The target is the ATP-dependent Clp protease adapter protein ClpS from Mycobacteriales.

Target sequence: MSSPSAPLATPDVELDVHTLSSENLPWLCIVWDDPVNLMSYVTYVFQTVLGFSKKRATELMMQVHTEGKAVVSSGEKDKVEGDVKKLHTAGLWATMQQAG

Starting minibinder sequence: MEEIIIVYRRMDSLEFIYLEKGGLSKAQKKEFVSLAERFNRLSPDFRAKYKDDPDLMRKFNRNDKTFSDLLEKVRAELQ

All structures and binding outcomes here are computed predictions, and none comes from an assay.

## D12I, E20M and N63D

Are D12I, E20M and N63D together positive, negative or null for predicted affinity? Strongly negative, most likely. In the parent (the best design so far), Asp12 and Asn63 hydrogen-bond to the target's backbone at Met39 and Val36, respectively, while Glu20 has no steady contact. The mutant cannot be docked reliably, perhaps because those bonds are disrupted.

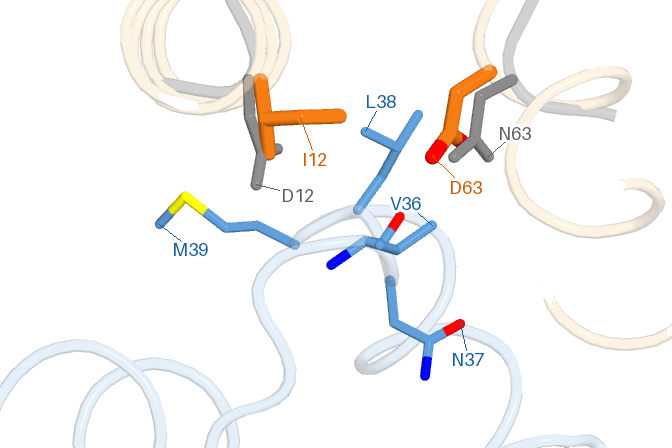
D12I and N63D overlaid on the parent's pose, with old side chains gray, new ones orange, and target Val36, Asn37, Leu38 and Met39 blue. These views use one predicted model apiece and draw its polar contacts as dashes; the text counts only contacts that most of the models share.

## E15K, K59I and F60Y

Do E15K, K59I and F60Y weaken predicted binding? Yes, greatly. The parent's Glu15 hydrogen-bonds to target Ser40, its Lys59 forms a salt bridge with target Asp34, and both Lys59 and Phe60 touch target Val36. No dependable binding mode remains. Isoleucine cannot form that bridge, but any of the mutations could contribute.

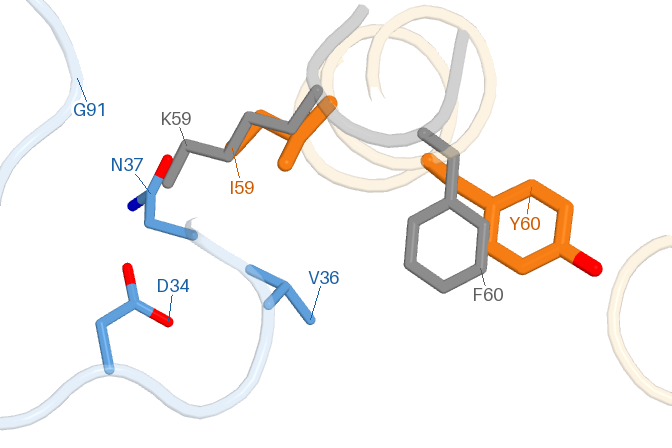
K59I and F60Y near target Asp34, Val36, Asn37 and Gly91.

## E15K

Imagine a binder differing from the parent only by E15K. How would its affinity compare? It is predicted to be lower. Lysine keeps the hydrogen bond to target Ser40. Elsewhere, binder Ser13 gains a bond to target His65, and binder Thr66 loses target Leu38. These contacts do not clearly explain the decline.

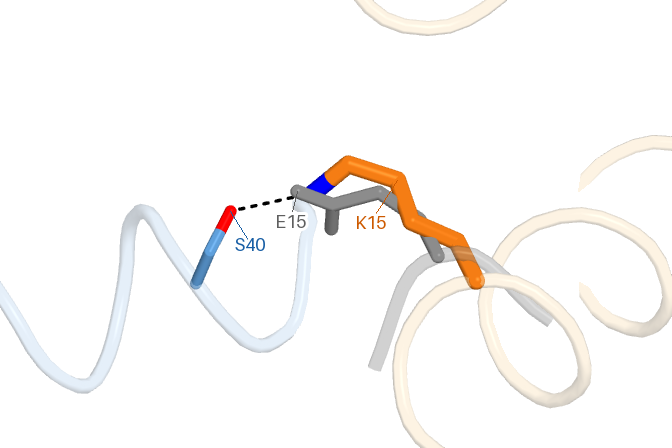
E15K beside target Ser40.

## D12M

What does D12M do to the modelled strength of the complex? It weakens it sharply. The parent's Asp12, on helix 1, nestles against target Leu38 and Met39 and bonds to the latter's backbone. Methionine leaves the placement uncertain, suggesting that a long, nonpolar side chain fits poorly here.

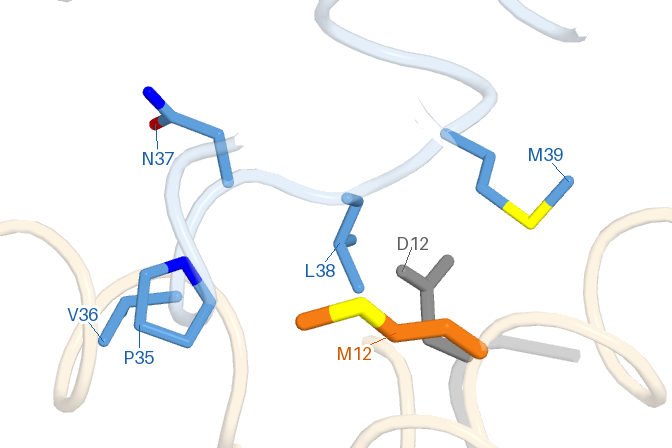
D12M beside the target stretch from Pro35 to Met39.

## E15M

Is E15M positive, negative or null for predicted affinity? Negative, most likely. Methionine loses the hydrogen bond to target Ser40, although binder Arg9 gains one to the backbone of target His65. Since lysine also fares worse, glutamate's negative charge may matter.

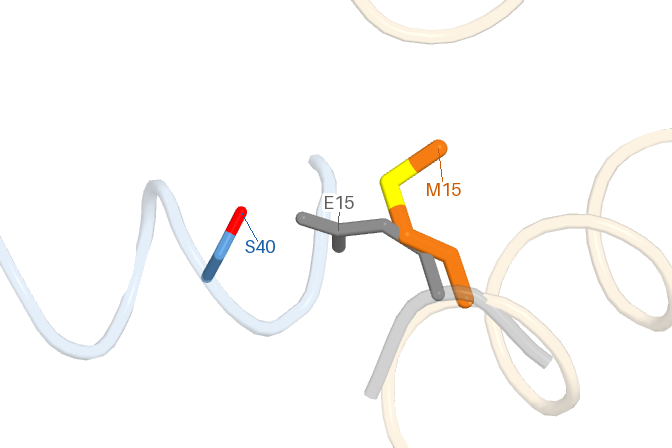
E15M next to target Ser40.

## F60P

Does F60P weaken predicted binding? Yes, severely. The parent's Phe60 rests against target Val36, whereas the mutant finds no convincing position. Proline removes the aromatic ring and lacks a backbone NH, so it probably distorts helix 3.

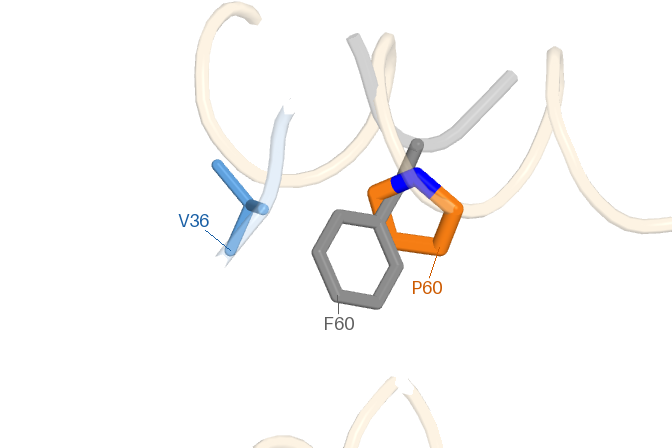
F60P beside target Val36.

## R9M, K59Y and N63R

Imagine the parent with R9M, K59Y and N63R. How would its affinity compare? It is predicted to be far lower. The mutations remove the salt bridges from binder Arg9 and Lys59 to target Asp33 and Asp34, and replace binder Asn63, which bonds to the target's backbone. Docking becomes unreliable, with no single mutation identifiable as the cause.

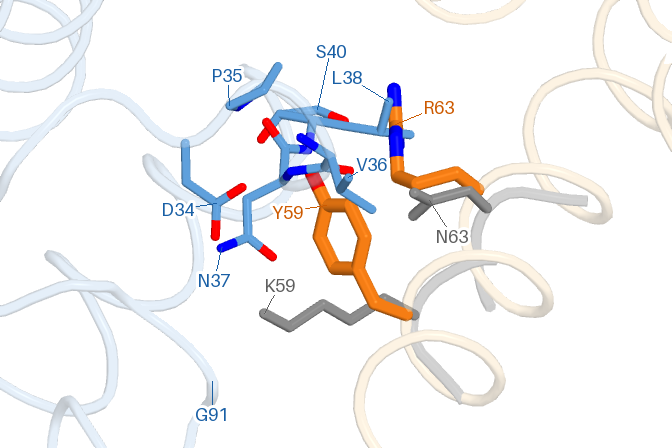
K59Y and N63R overlaid on the parent's pose, near target Asp34 through Leu38, Ser40 and Gly91.

## F67Q

What does F67Q do to the complex's predicted strength? It weakens it. On helix 3, the parent's Phe67 lies against target Leu38, which glutamine only grazes. Binder Glu15 also loses its bond to target Ser40. A polar amide is probably poor cover for leucine.

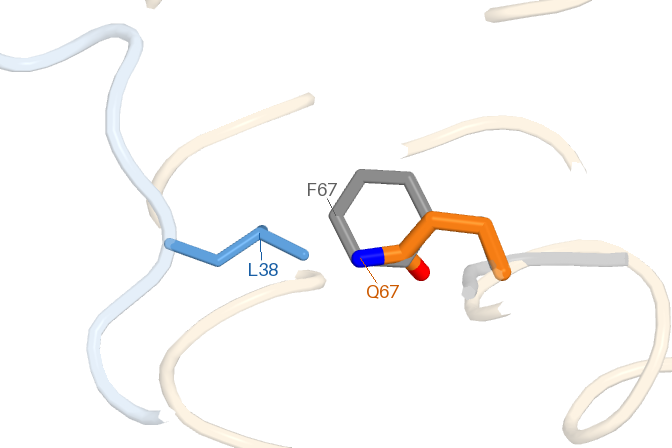
F67Q beside target Leu38.

## F67Y

Would you rate F67Y positive, negative or null for predicted affinity? Strongly negative, most likely. Tyrosine still meets target Leu38, so the contacts leave this unexplained. Its hydroxyl may be costly to bury, which would fit glutamine's result.

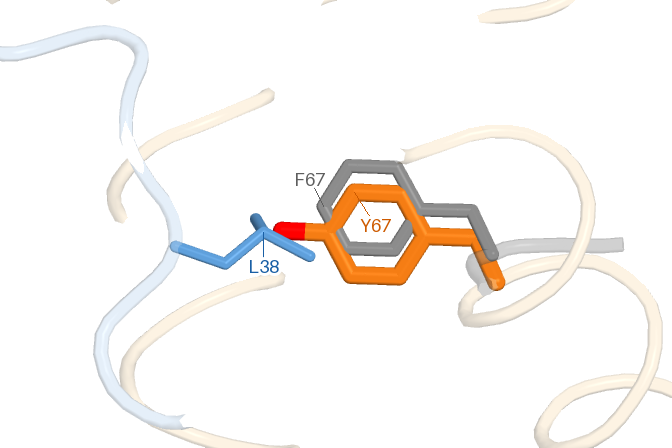
F67Y next to target Leu38.

## Y8F

Does Y8F weaken predicted binding? No, binding looks unaffected. Phenylalanine keeps tyrosine's contacts with target Val36 and Leu38 and adds Pro35, while binder Phe60 loses touch with Val36. The hydroxyl appears dispensable.

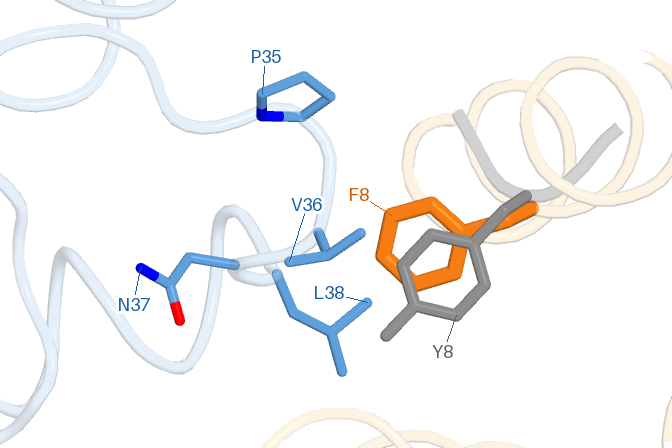
Y8F beside target Pro35, Val36, Asn37 and Leu38.

## R62W

Imagine changing the parent only by R62W. How would its affinity compare? It is expected to be much lower. Binder Arg62 hydrogen-bonds to target Asn37 and leans on target Tyr41, while tryptophan holds no steady contact. The rigid ring probably cannot copy arginine's flexible reach.

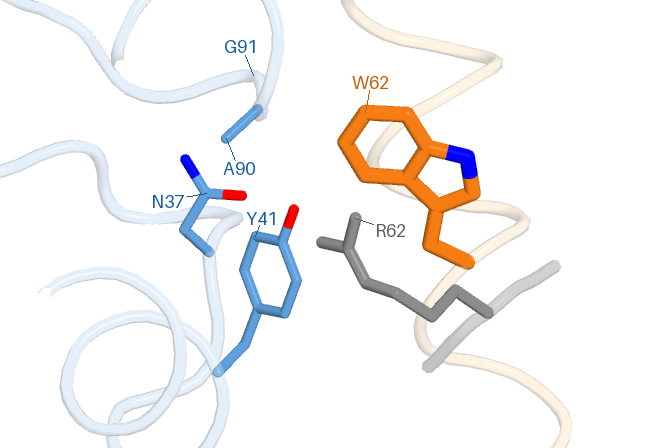
R62W near target Asn37, Tyr41, Ala90 and Gly91.

## L56V

What does L56V do to the modelled complex? It weakens it. The parent's Leu56 reaches target Val36, but valine is apparently too short. Binder Phe60 also loses Val36, and binder Arg9 loses target Pro35, suggesting looser packing around this target loop.

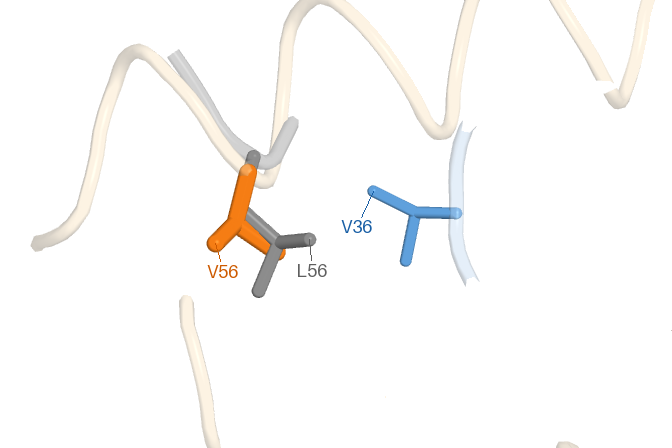
L56V near target Val36.

## R9N, D12M and F67I

Are R9N, D12M and F67I together positive, negative or null for predicted affinity? Strongly negative, most likely. They replace the binder's salt bridge partner for target Asp33, its link to the backbone of target Met39, and a ring against target Leu38. No trustworthy arrangement emerges. D12M alone does this too, so little is learned about the others.

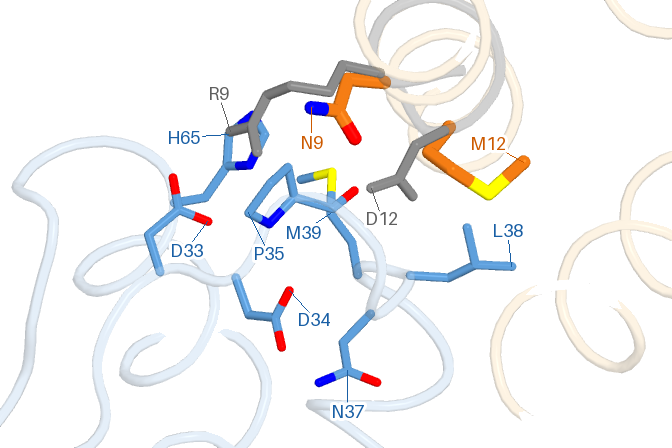
R9N and D12M overlaid on the parent's pose, near target Asp33, Asp34, Pro35, Leu38, Met39 and His65.

## D12S

Does D12S weaken predicted binding? No, it strengthens it, and this mutant becomes the parent. Serine keeps the contact with target Leu38 and the bond to target Met39's backbone, though it no longer packs against Met39. Binder Tyr8 gains target Pro35, binder Arg9 bonds to target His65's backbone, and binder Phe16 trades target Met62 for Ser40. A small, uncharged hydroxyl may supply the same bond with less crowding and less cost for shedding water.

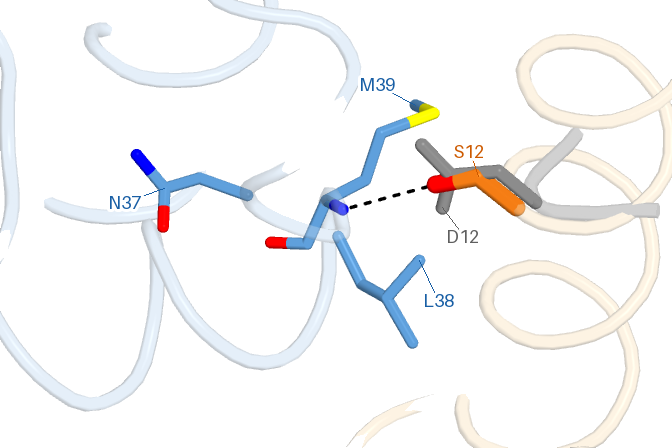
D12S beside target Asn37, Leu38 and Met39.

## R41A, R62F and N63I

Imagine adding R41A, R62F and N63I to this parent. How would affinity compare? It is predicted to be lower. Binder position 41 has no steady contact either way. Phe62 touches target Leu38 instead of Tyr41, and Ile63 meets target Val36 and Leu38 without asparagine's backbone bond. Binder Tyr8 gains a bond to target Asn37's backbone, but binder Ser12 loses Leu38 and Lys59 loses Val36. The added hydrophobic surface seems insufficient compensation.

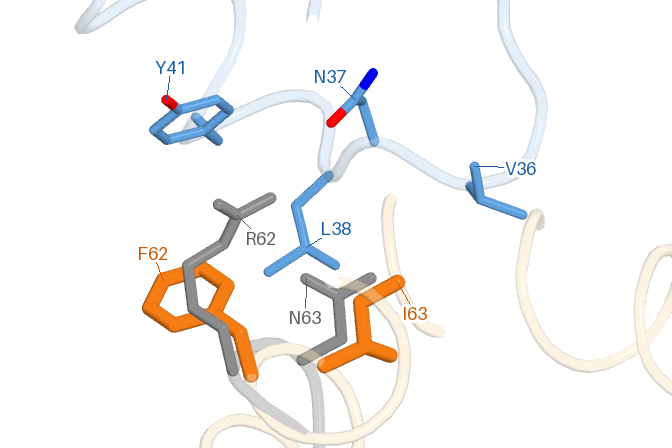
N63I and R62F near target Val36, Asn37, Leu38 and Tyr41.

## I5L, Y8I and S13E

What do I5L, Y8I and S13E do to the complex's predicted strength? They strengthen it, and all three join Ser12 in the new parent. Binder Leu5 keeps isoleucine's contact with target Pro35, while Ile8 only brushes the target loop that tyrosine covered. Where binder Ser13 scarcely reached target Met39 and His65, glutamate lies against both and hydrogen-bonds to His65. Binder Arg9 also settles against His65, and Phe16 loses target Ser40. Glutamate's reach is a plausible explanation, but no mutant isolates it.

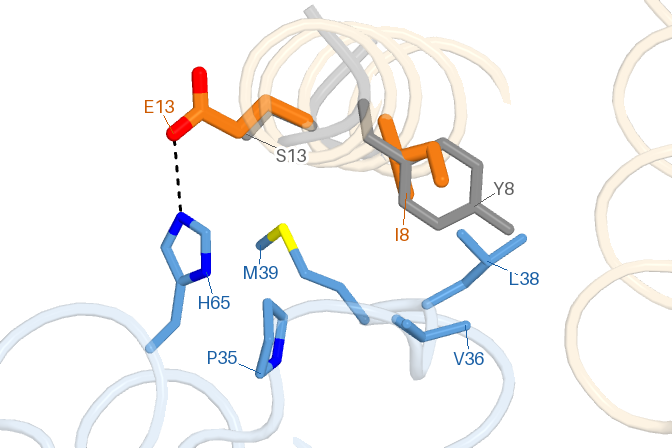
Y8I and S13E near target Pro35, Val36, Leu38, Met39 and His65.

## M1R, K49R and Y50H

Are M1R, K49R and Y50H together positive, negative or null for predicted affinity? Null, most likely, so the parent stays. These positions, at the binder's N-terminus and on helix 2, make no lasting target contact before or after.

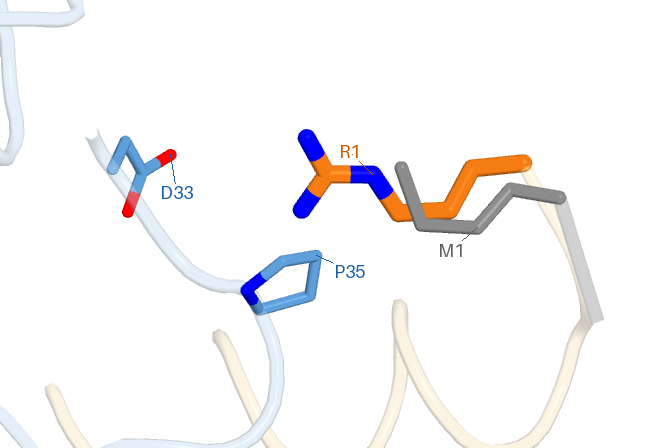
M1R with target Asp33 and Pro35.

## S12Y

Does S12Y weaken predicted binding? Yes, drastically. The parent's Ser12 fits beside target Leu38 and bonds to target Met39's backbone, but tyrosine leaves the binder without a credible placement. As with methionine, the site seems too cramped.

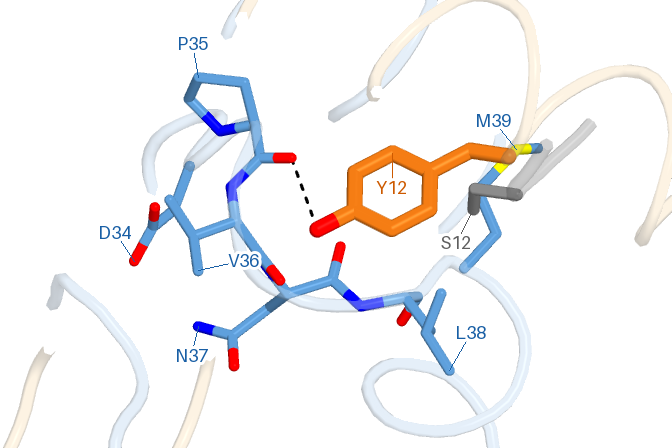
S12Y beside the target stretch from Asp34 to Met39.

## E13L, L19F and T66I

Imagine the parent with E13L, L19F and T66I. How would its affinity compare? It is predicted to be lower. Binder Leu13 keeps target Met39 but loses His65, Phe19 gives up a faint contact with target Ser40, and Ile66 meets target Leu38 as threonine did. Binder Met1 and Phe16 gain target Pro35 and Met62, respectively. Losing the His65 hydrogen bond may matter, though the mutations cannot be separated.

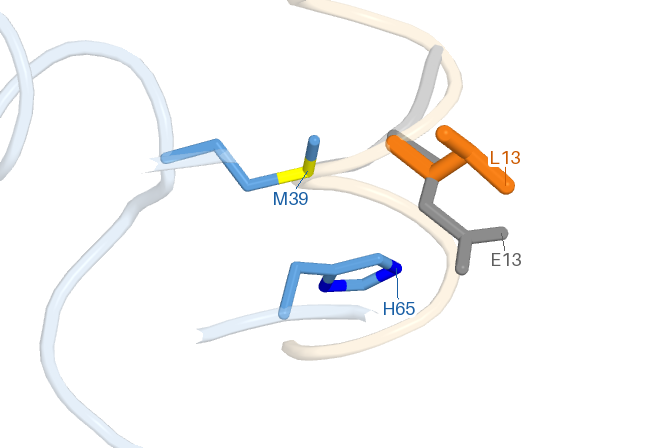
E13L beside target Met39 and His65.

## The resulting design

The best design carries I5L, Y8I, D12S and S13E. It is predicted to bind far better than the start, with a confidently modelled interface.

Final sequence: MEEILIVIRRMSELEFIYLEKGGLSKAQKKEFVSLAERFNRLSPDFRAKYKDDPDLMRKFNRNDKTFSDLLEKVRAELQ

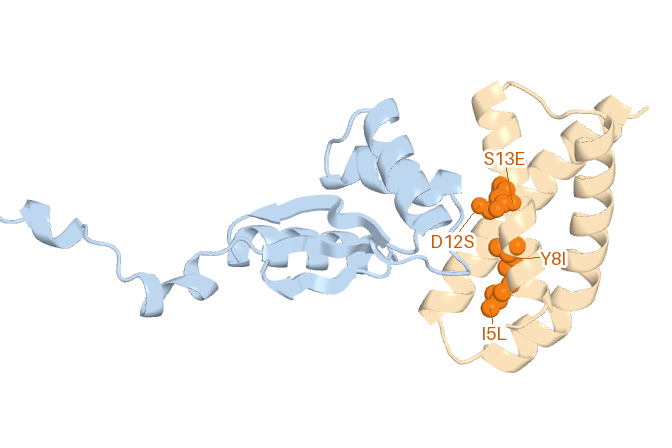
The whole final complex, with the target pale blue, the binder pale orange and side chains that differ from the start as orange spheres.

## What ClpS wants from a binder

The predictions favor helices 1 and 3 gripping the target loop from Asp33 to Leu38. Binder Leu5 covers Pro35, Leu56 covers Val36, and Thr66 and Phe67 cover Leu38. Beyond the loop, binder Phe16 lies against target Met39, Thr58 and Met61.

Polar contacts complete the fit. Binder position 12 needs a small hydrogen-bonding side chain for the backbone of target Met39, and serine is the best tried. Binder Asn63 bonds to target Val36's backbone, Glu13 to target His65, and Glu15 to target Ser40, while Arg62 rests on target Tyr41. Binder Arg9, Lys59 and Glu20 form salt bridges with target Asp33, Asp34 and Lys54, respectively, though their individual worth is untested. Binder position 8 seems tolerant of different hydrophobic side chains.

On the binder, the predictions argue against bulk at position 12, lysine or methionine at 15, shortening Leu56, proline at 60, tryptophan at 62, and polar groups at 67.